# Editing a nanobody against a Thermotoga eL8-family protein

The starting design was a nanobody (VHH) set against a patch of helix, strand and chain ends on its target, a ribosomal protein eL8/eL30/eS12/Gadd45 domain-containing protein from Thermotoga. Every structure and outcome here reflects a prediction model's reading of the interface, not a laboratory measurement.

Target: MEDQIRRKVYSYIGFAVRARKIVFGKERIRAYIRSPREKKLIIIAEDTSERMKRDTIMRCENKKVPYVIMFSKEELGRLLDKPAVSVIGLEEDNLIDAILGMVK

Starting nanobody: QLQLVESGGGLVQAGGSLRLSCTASGSANVMGWFRQGPGKEREFVASIDVVTGRTYYVDSVKGRFTISRDNAKNTLYLQMNSLKSEDTAVYYCAASFVGGAEEYSHWGKGTRVTVSS

Structure prediction before any mutation:
């Protein structure tokens, strides 16, 4: 994945954080995946444990929720003022569309 | 950009076998095989999730075709056994950096498989 694309995506996630359009946390992520929202995007940190990656991916596949594997736990955590965050979901449709267009 | 290069196509007798390969220039999250027969629309054949190894097949090839991947080589395989004339098609490797949705944005040029009676 090109460094320029990664930086743009990171900036867009930052916009979603400032707009309070971000979900994180184990149970909140599970509910987000199950939710009736029309547009969803899950971002899984590259250094997330293999067990958590597999569980999250399986849940996304079962509900046809798009996901990407990108950034470190530290990088996602930094956006959320946490030491580390393994998985986030976006709740802003225009940013979801923009990110999917860039990473496809 | 992710590049996908297929190989292994050819002419084979009905009942025979072929193994297709697809070499990728980098890692994707989902990879799959599609095919387009003469006068037909391109159709899904099989897919594999790169992280979980979960596979999925169209019913018409189930039990005859096996999808697999060598992670170290970024190479996708399709083992095709008990080939039938209806398997005649151009076979395409496909990939996406976005999993969970059935959209593939990266495609190879295809490799031709002809099954003769």
């Amino acid at each position: 994945m090109e460094d320029q694309i990664r930086r743009k995506v990171y900036s867009y996630i930052g916009f979603a954080v400032r707009a309070r359009k971000i979900v994180f946390g184990k149970e909140r992520i599970r509910a987000y995946i199950r939710s009736p929202r029309e547009k969803k995007l899950i971002i899984i940190a590259e250094d997330t444990s293999e067990r958590m990656k597999r569980d999250t991916i399986m849940r996304c596949e079962n509900k046809k929720v798009p996901y990407v594997i990108m950034f470190s736990k530290e990088e996602l955590g930094r956006l959320l003022d946490k030491p580390a965050v393994s998985v986030i979901g976006l709740e802003e449709d225009n940013l979801i569309d923009a990110i999917l267009g860039m990473v496809k | 950009q992710l590049q996908l290069v297929e190989s292994g196509g050819g002419l084979v007798q009905a009942g025979g076998s072929l193994r297709l390969s697809c070499t990728a220039s980098g890692s994707a999250n989902v990879m799959g095989w599609f095919r387009q027969g003469p006068g037909k629309e391109r159709e899904f054949v099989a897919s594999i999730d790169v992280v979980t190894g979960r596979t999925y097949y169209v019913d018409s090839v189930k039990g005859r075709f096996t999808i697999s991947r060598d992670n170290a080589k970024n190479t996708l395989y399709l083992q095709m056994n008990s080939l039938k004339s209806e398997d005649t098609a151009v076979y395409y490797c496909a990939a996406s950096f976005v999993g969970g949705a059935e959209e593939y944005s990266h495609w190879g040029k295809g490799t031709r498989v002809t099954v003769s009676s």

Residues are numbered sequentially along each chain, not by an antibody scheme. Binder G99 formed a backbone-to-backbone hydrogen bond with target strand residue Y67, while binder V98 rested on target P66, V68 and L100. At the target's chain ends, M1 met binder F97, and K104 met binder S105 and formed a salt bridge with binder E103.

Along the helix, binder V51 and T52 lay against target I57 and made backbone hydrogen bonds to target R54. The binder's own R54 formed a salt bridge with target E61 and a hydrogen bond with N62. Binder D49 sat near target E61 and hydrogen-bonded to Y67.

Each round edited the parent, meaning the best design so far. Edits always name binder residues.

## Round 1: N29A

With N29A, the design outperformed the start in silico by a wide margin. The asparagine had only grazed target Y67, V68 and I69, whereas alanine settled against Y67. A small nonpolar group probably suited the aromatic ring better than an amide with no hydrogen bond to the target. The edit was carried forward.

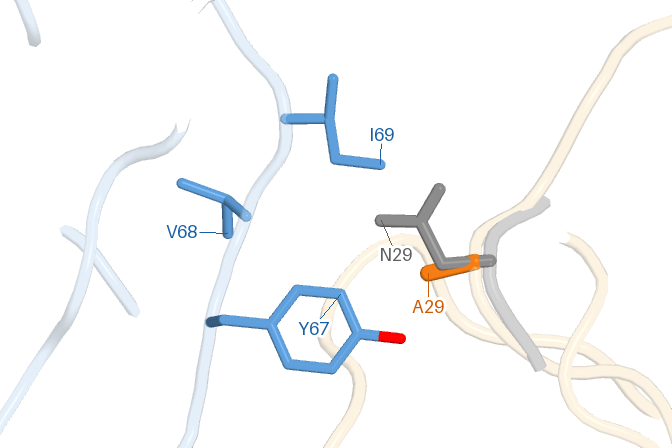
N29A is shown with the old side chain in gray, the new one in orange, and target Y67, V68 and I69 in blue. Here and below, any dashes link polar atoms that lie close in one sampled model; the text counts only contacts that most of the models share.

## Round 2: F97Y and A101T

Together, F97Y and A101T made the nanobody more likely to bind, by the model. Y97 kept the contact with target M1 and reached V103, while T101 rested on target P66, which alanine had only brushed. Binder V51 also gained target K53, and binder D49 stopped pressing against target E61. Fuller packing may explain the gain, though neither edit was tested alone. Both were kept.

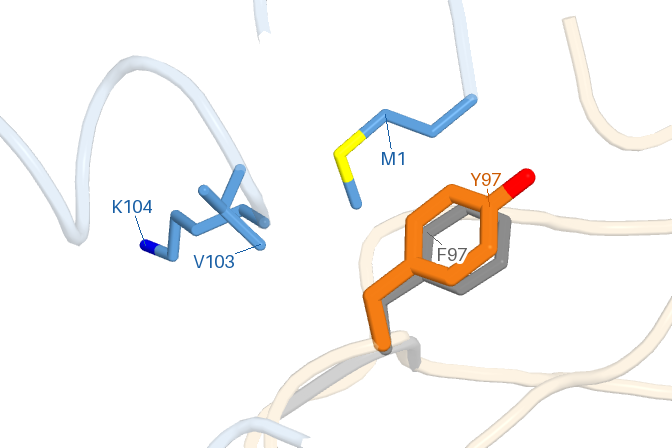
F97Y is shown beside target M1, V103 and K104.

## Round 3: R54Y and V98L

The variant with R54Y and V98L underperformed the parent badly in silico. It could not be placed reliably, leaving no new contacts to read. Tyrosine removed the charge that had paired with target E61, and leucine may have fitted poorly among target P66, V68 and L100. Either could have been responsible, and neither was kept.

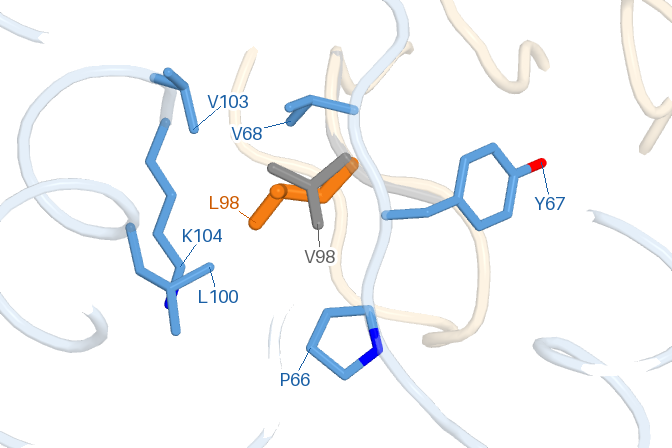
V98L appears with target P66, Y67, V68, L100, V103 and K104.

## Round 4: D49S

D49S left the design far more likely to bind, by the model. Aspartate had hydrogen-bonded to target Y67 but held a negative charge close to target E61. Neutral serine hydrogen-bonded to E61 instead, plausibly turning a repulsion into an attraction. Although binder T52 lost its packing against target R54, this variant became the parent.

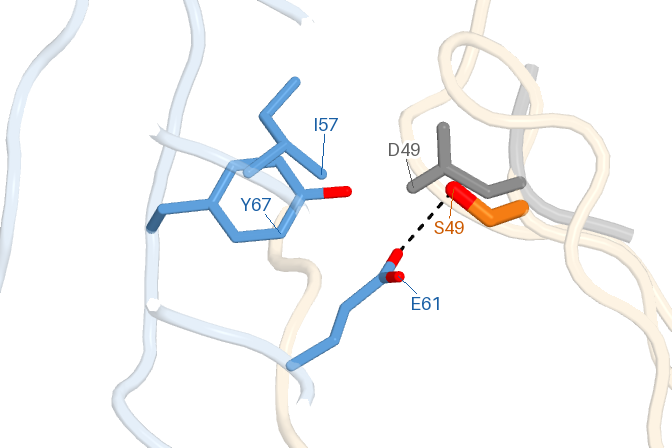
D49S is drawn with target I57, E61 and Y67.

## Round 5: S105R

S105R performed about level with the parent in silico. Arginine still lay against target K104 but lacked serine's hydrogen bond to its backbone. Binder Y97 picked up target V103, a contact the parent no longer showed, while binder V51 lost its backbone hydrogen bond to target R54. These changes may have offset one another, and S105 stayed.

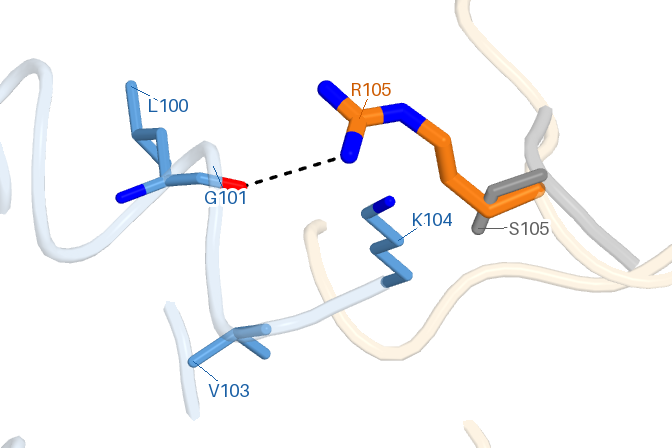
S105R is shown near target L100, G101, V103 and K104.

## Round 6: G99E

By the model, G99E made binding far less likely. Glycine had paired its backbone with that of target Y67, and the variant had no dependable placement. A side chain may have crowded this close approach, and a negative one could also have been repelled by target E61. The edit was dropped.

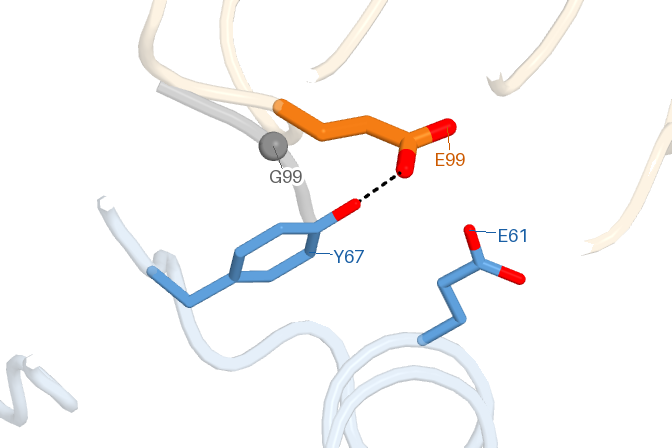
G99E appears beside target E61 and Y67.

## Round 7: A29D and Y97L

Combining A29D with Y97L gave a design that heavily underperformed in silico. The parent had set A29 on target Y67 and Y97 on target M1, but the model could not confidently position the variant. A charge beside the target's ring and the loss of the binder's ring were both plausible causes. The parent was retained.

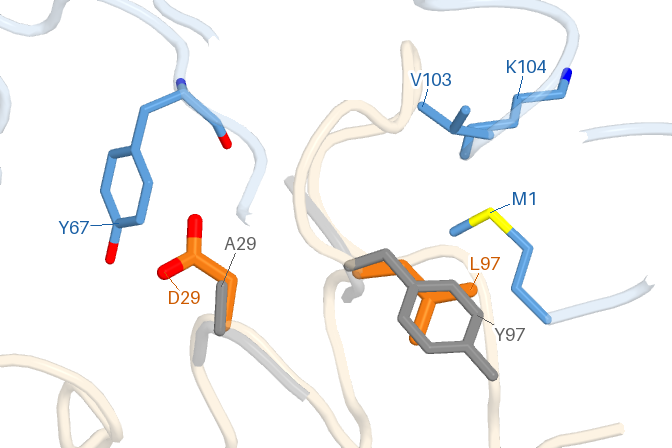
Y97L and A29D are laid onto the parent's pose, with target M1, Y67, V103 and K104.

## Round 8: H106G

The H106G variant was much less likely to bind, by the model. Histidine had hydrogen-bonded to the backbone of target K104, and with glycine no convincing complex emerged. Losing that bond, making the loop more flexible, or both could account for the result. H106 remained.

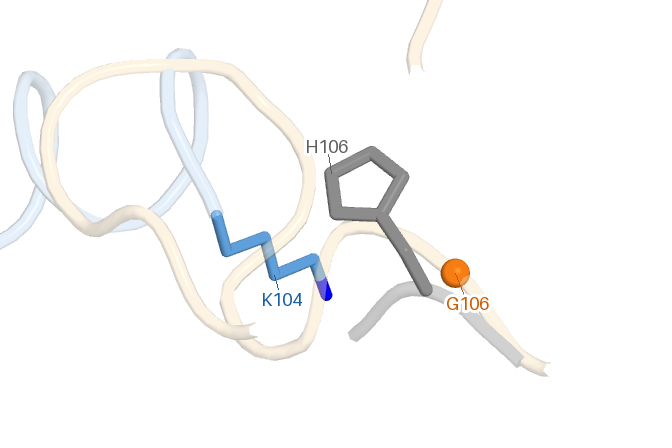
H106G is overlaid on the parent's pose beside target K104.

## Round 9: G99A and E102Y

G99A paired with E102Y underperformed sharply in silico. A99 kept the backbone bond to target Y67 and added packing there, but binder A29 lost that ring, and binder V98 traded target P66 for V103. Binder E102 had merely skimmed target K64, and Y102 found no lasting partner. The contact changes clustered around position 99, but this pair could not separate the two edits. Neither was kept.

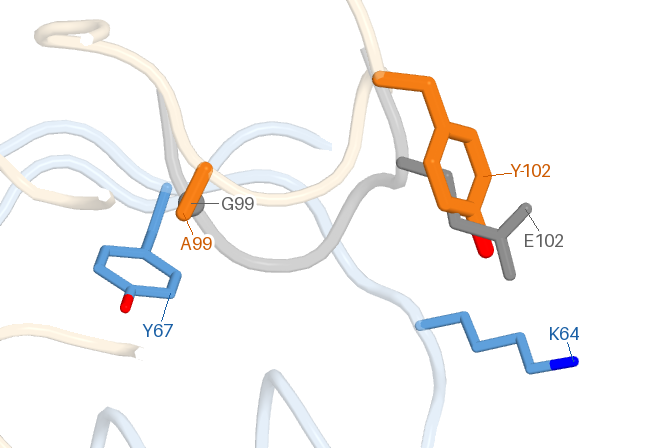
G99A and E102Y are drawn with target K64 and Y67.

## Round 10: G99Y

With G99Y, the model judged binding less likely. Tyrosine preserved the backbone bond and lay against target E61 and Y67. Binder T52 and R54 also gained packing on target E61, and binder V98 on target V103. However, binder A29, V51 and V98 came away from target Y67, K53 and P66, respectively. The new contacts apparently did not repay those displaced, and G99 stayed.

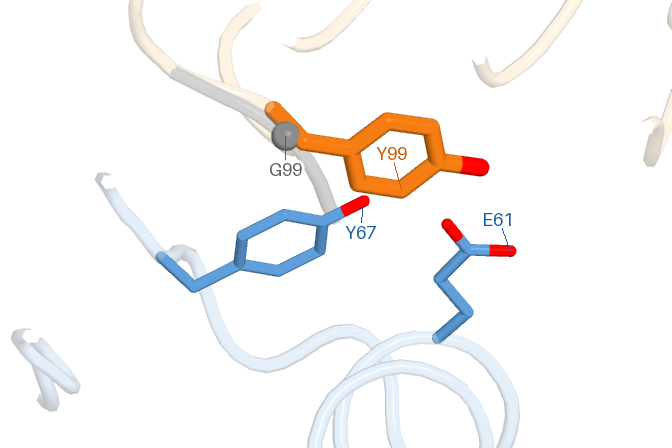
G99Y is shown with target E61 and Y67.

## Round 11: A28P

A28P made no appreciable difference in silico. Neither alanine nor proline held a consistent contact with the target, and the loop seemed to tolerate the stiffer residue. The edit was not carried forward.

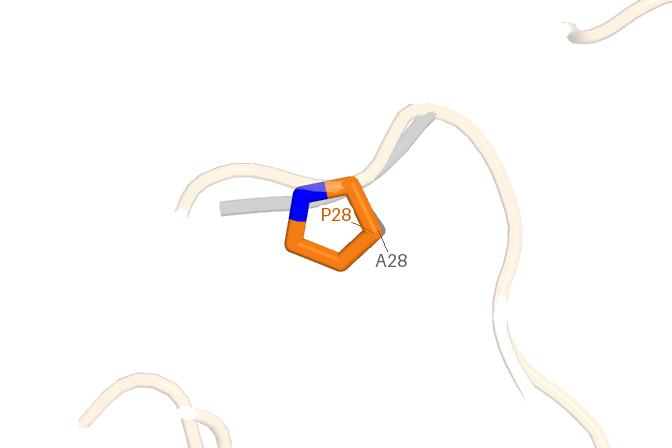
A28P is shown with no target residue near enough to draw.

## Round 12: A29V

After A29V, the design was about as likely to bind as the parent, by the model. Valine kept target Y67 and extended to I69, but binder S105 and H106 lost their hydrogen bonds to the backbone of target K104. Extra nonpolar contact may have balanced that loss. The parent kept A29.

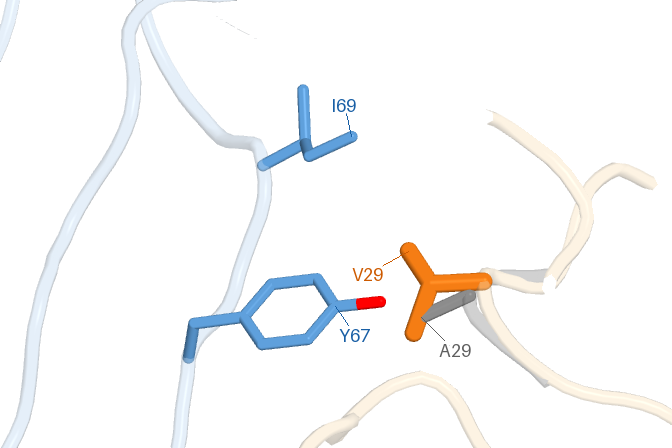
A29V appears with target Y67 and I69.

## Round 13: G99E and T101V

The pairing of G99E and T101V greatly underperformed in silico. No trustworthy arrangement replaced the parent's backbone bond to target Y67 and packing on target P66. G99E alone had already had this effect, so the round said little about T101V. Both were discarded.

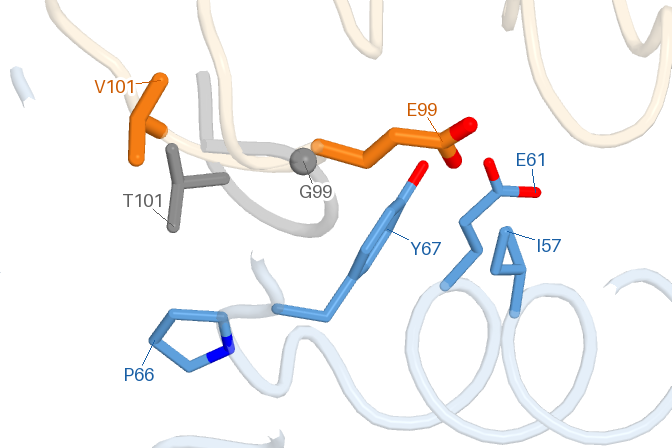
G99E and T101V are laid onto the parent's pose, with target I57, E61, P66 and Y67.

## Round 14: E102R

E102R roughly matched the parent in silico. Glutamate had made only glancing contact with target K64, and arginine made none that persisted. Binder V51 lost its backbone hydrogen bond to target R54 at no evident cost. Tolerance of a charge reversal suggested that binder position 102 contributed little directly. The parent was unchanged.

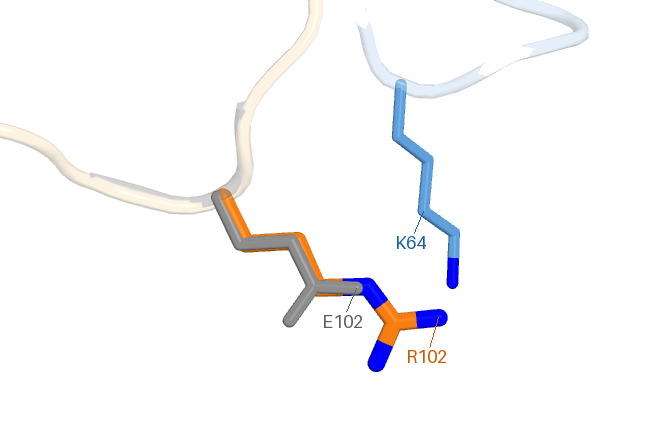
E102R is drawn with target K64.

## Round 15: G99A

On its own, G99A underperformed the parent in silico. The backbone bond survived and alanine touched target Y67, but binder A29 lost that ring, and binder V98 left target P66 and V68 for V103. A new hydrogen bond from binder Y97 to the backbone of target M1 did not make up the difference. Even a methyl group seemed to unsettle its neighbours, and the edit was dropped. The larger fall in round 9 suggested an added cost from E102Y, which the contacts did not explain.

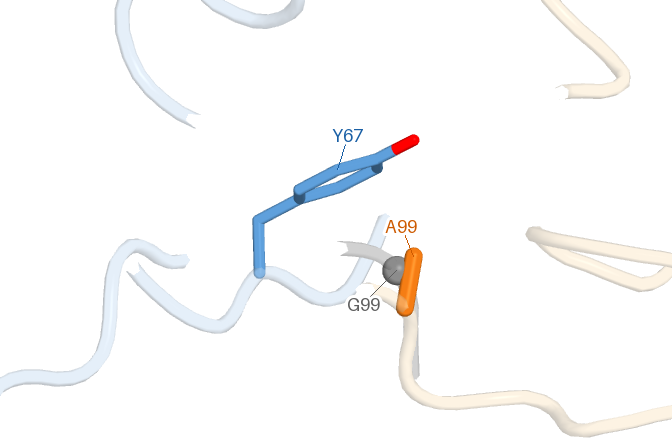
G99A is shown beside target Y67.

## Round 16: V98W

V98W made the nanobody far less likely to bind, by the model. Tryptophan kept target V68 and L100 and reached V103 and K104, but gave up P66. Binder S105 and H106 also lost their hydrogen bonds to the backbone of target K104. The bulky ring probably could not occupy valine's place without disturbing the loop. V98 was retained.

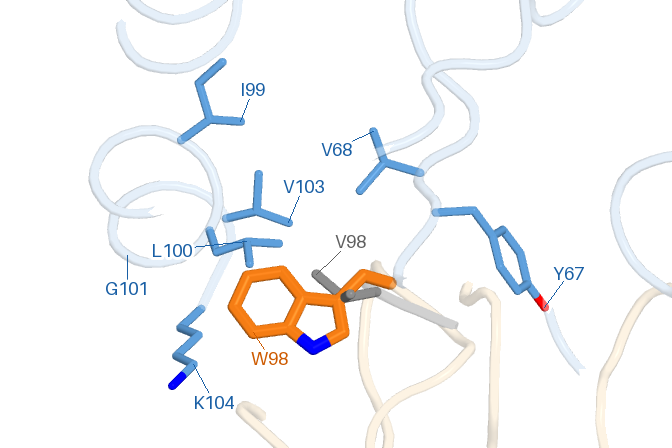
V98W appears among target Y67, V68, I99, L100, G101, V103 and K104.

## Round 17: A29I and S105W

With A29I and S105W, the design underperformed by a large margin in silico. The nanobody shifted on the target: I29 met target K8 instead of Y67, and W105 met target S11, G14 and F15 instead of K104. Binder S49 lost its bond to target E61, and binder V51 lost target K53 and R54. The larger hydrophobic residues may have favored another surface, though neither edit was isolated. Both were left behind.

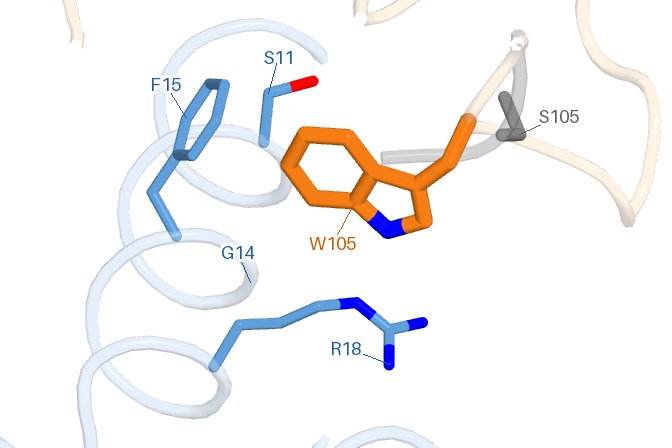
S105W is shown with target S11, G14, F15 and R18, with the old binder laid onto the new pose.

## Round 18: Y97G

The model found binding much less likely with Y97G. Tyrosine had rested on target M1, and without it the nanobody's placement was uncertain. Glycine removed the aromatic surface and may also have loosened the loop carrying binder V98 and G99. Y97 stayed.

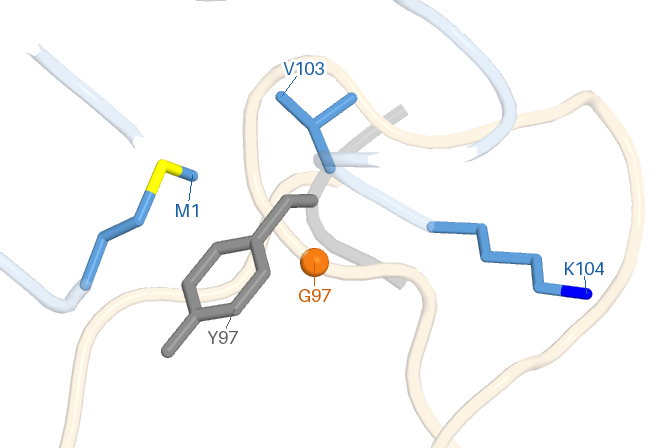
Y97G is overlaid on the parent's pose, with target M1, V103 and K104.

## Round 19: G99V

G99V strongly underperformed in silico. Valine kept the backbone bond and leaned on target Y67, while binder V98 gained target V103 and binder T101 gained target L100. As with alanine and tyrosine here, binder A29 lost target Y67 and binder V98 lost target P66. Branching next to the backbone may have been especially awkward. The edit was not kept.

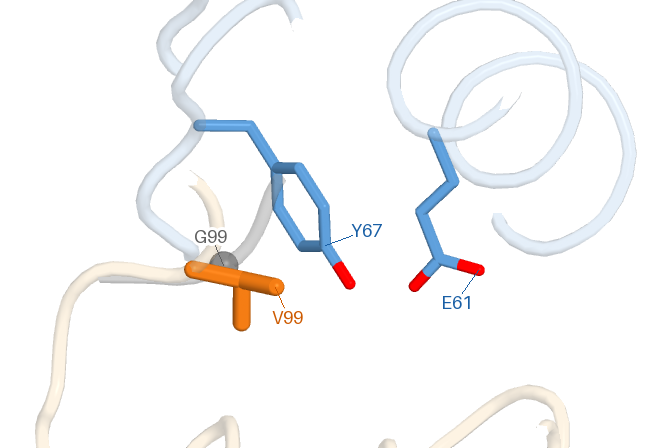
G99V is drawn with target E61 and Y67.

## The design with N29A, D49S, F97Y and A101T

The best design of the series was the parent established in round 4. It had a confidently predicted interface and, by the model, was far more likely to bind than the start.

Final nanobody: QLQLVESGGGLVQAGGSLRLSCTASGSAAVMGWFRQGPGKEREFVASISVVTGRTYYVDSVKGRFTISRDNAKNTLYLQMNSLKSEDTAVYYCAASYVGGTEEYSHWGKGTRVTVSS

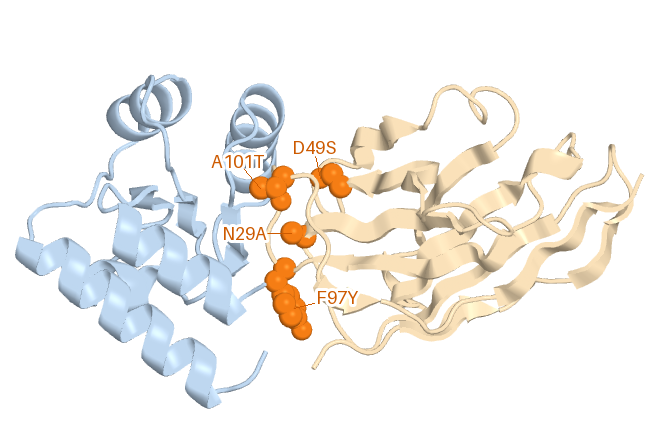
The whole final complex is shown with the target in pale blue, the binder in pale orange, and side chains that differ from the start as orange spheres.

## What this target wants from a binder

At the target's strand, the predictions favored glycine at binder position 99, bonded through its backbone to target Y67. Alanine and tyrosine did worse, and valine and glutamate far worse, so size alone did not set the penalty. Binder position 29 suited a small nonpolar residue against the same tyrosine, with alanine and valine about equal. At binder position 98, valine covered target P66, V68 and L100 and fared far better than tryptophan.

Along the helix, the predictions favored a neutral hydrogen-bond donor, serine, over aspartate at binder position 49, facing target E61. Binder V51, T52 and R54 covered the helix from target K53 to N62, though none was edited alone.

At the target's chain ends, they favored an aromatic residue at binder position 97 against target M1, and histidine at binder position 106 bonded to the backbone of target K104. Binder T101 on target P66 was supported only jointly with Y97. A28P, E102R and S105R made little difference.

The predictions argued against any of the side chains tried at binder position 99, great bulk at 98, negative charge near target E61, and glycine at binder positions 97 or 106. Added contacts tended not to help when they displaced the packing on target P66 and Y67.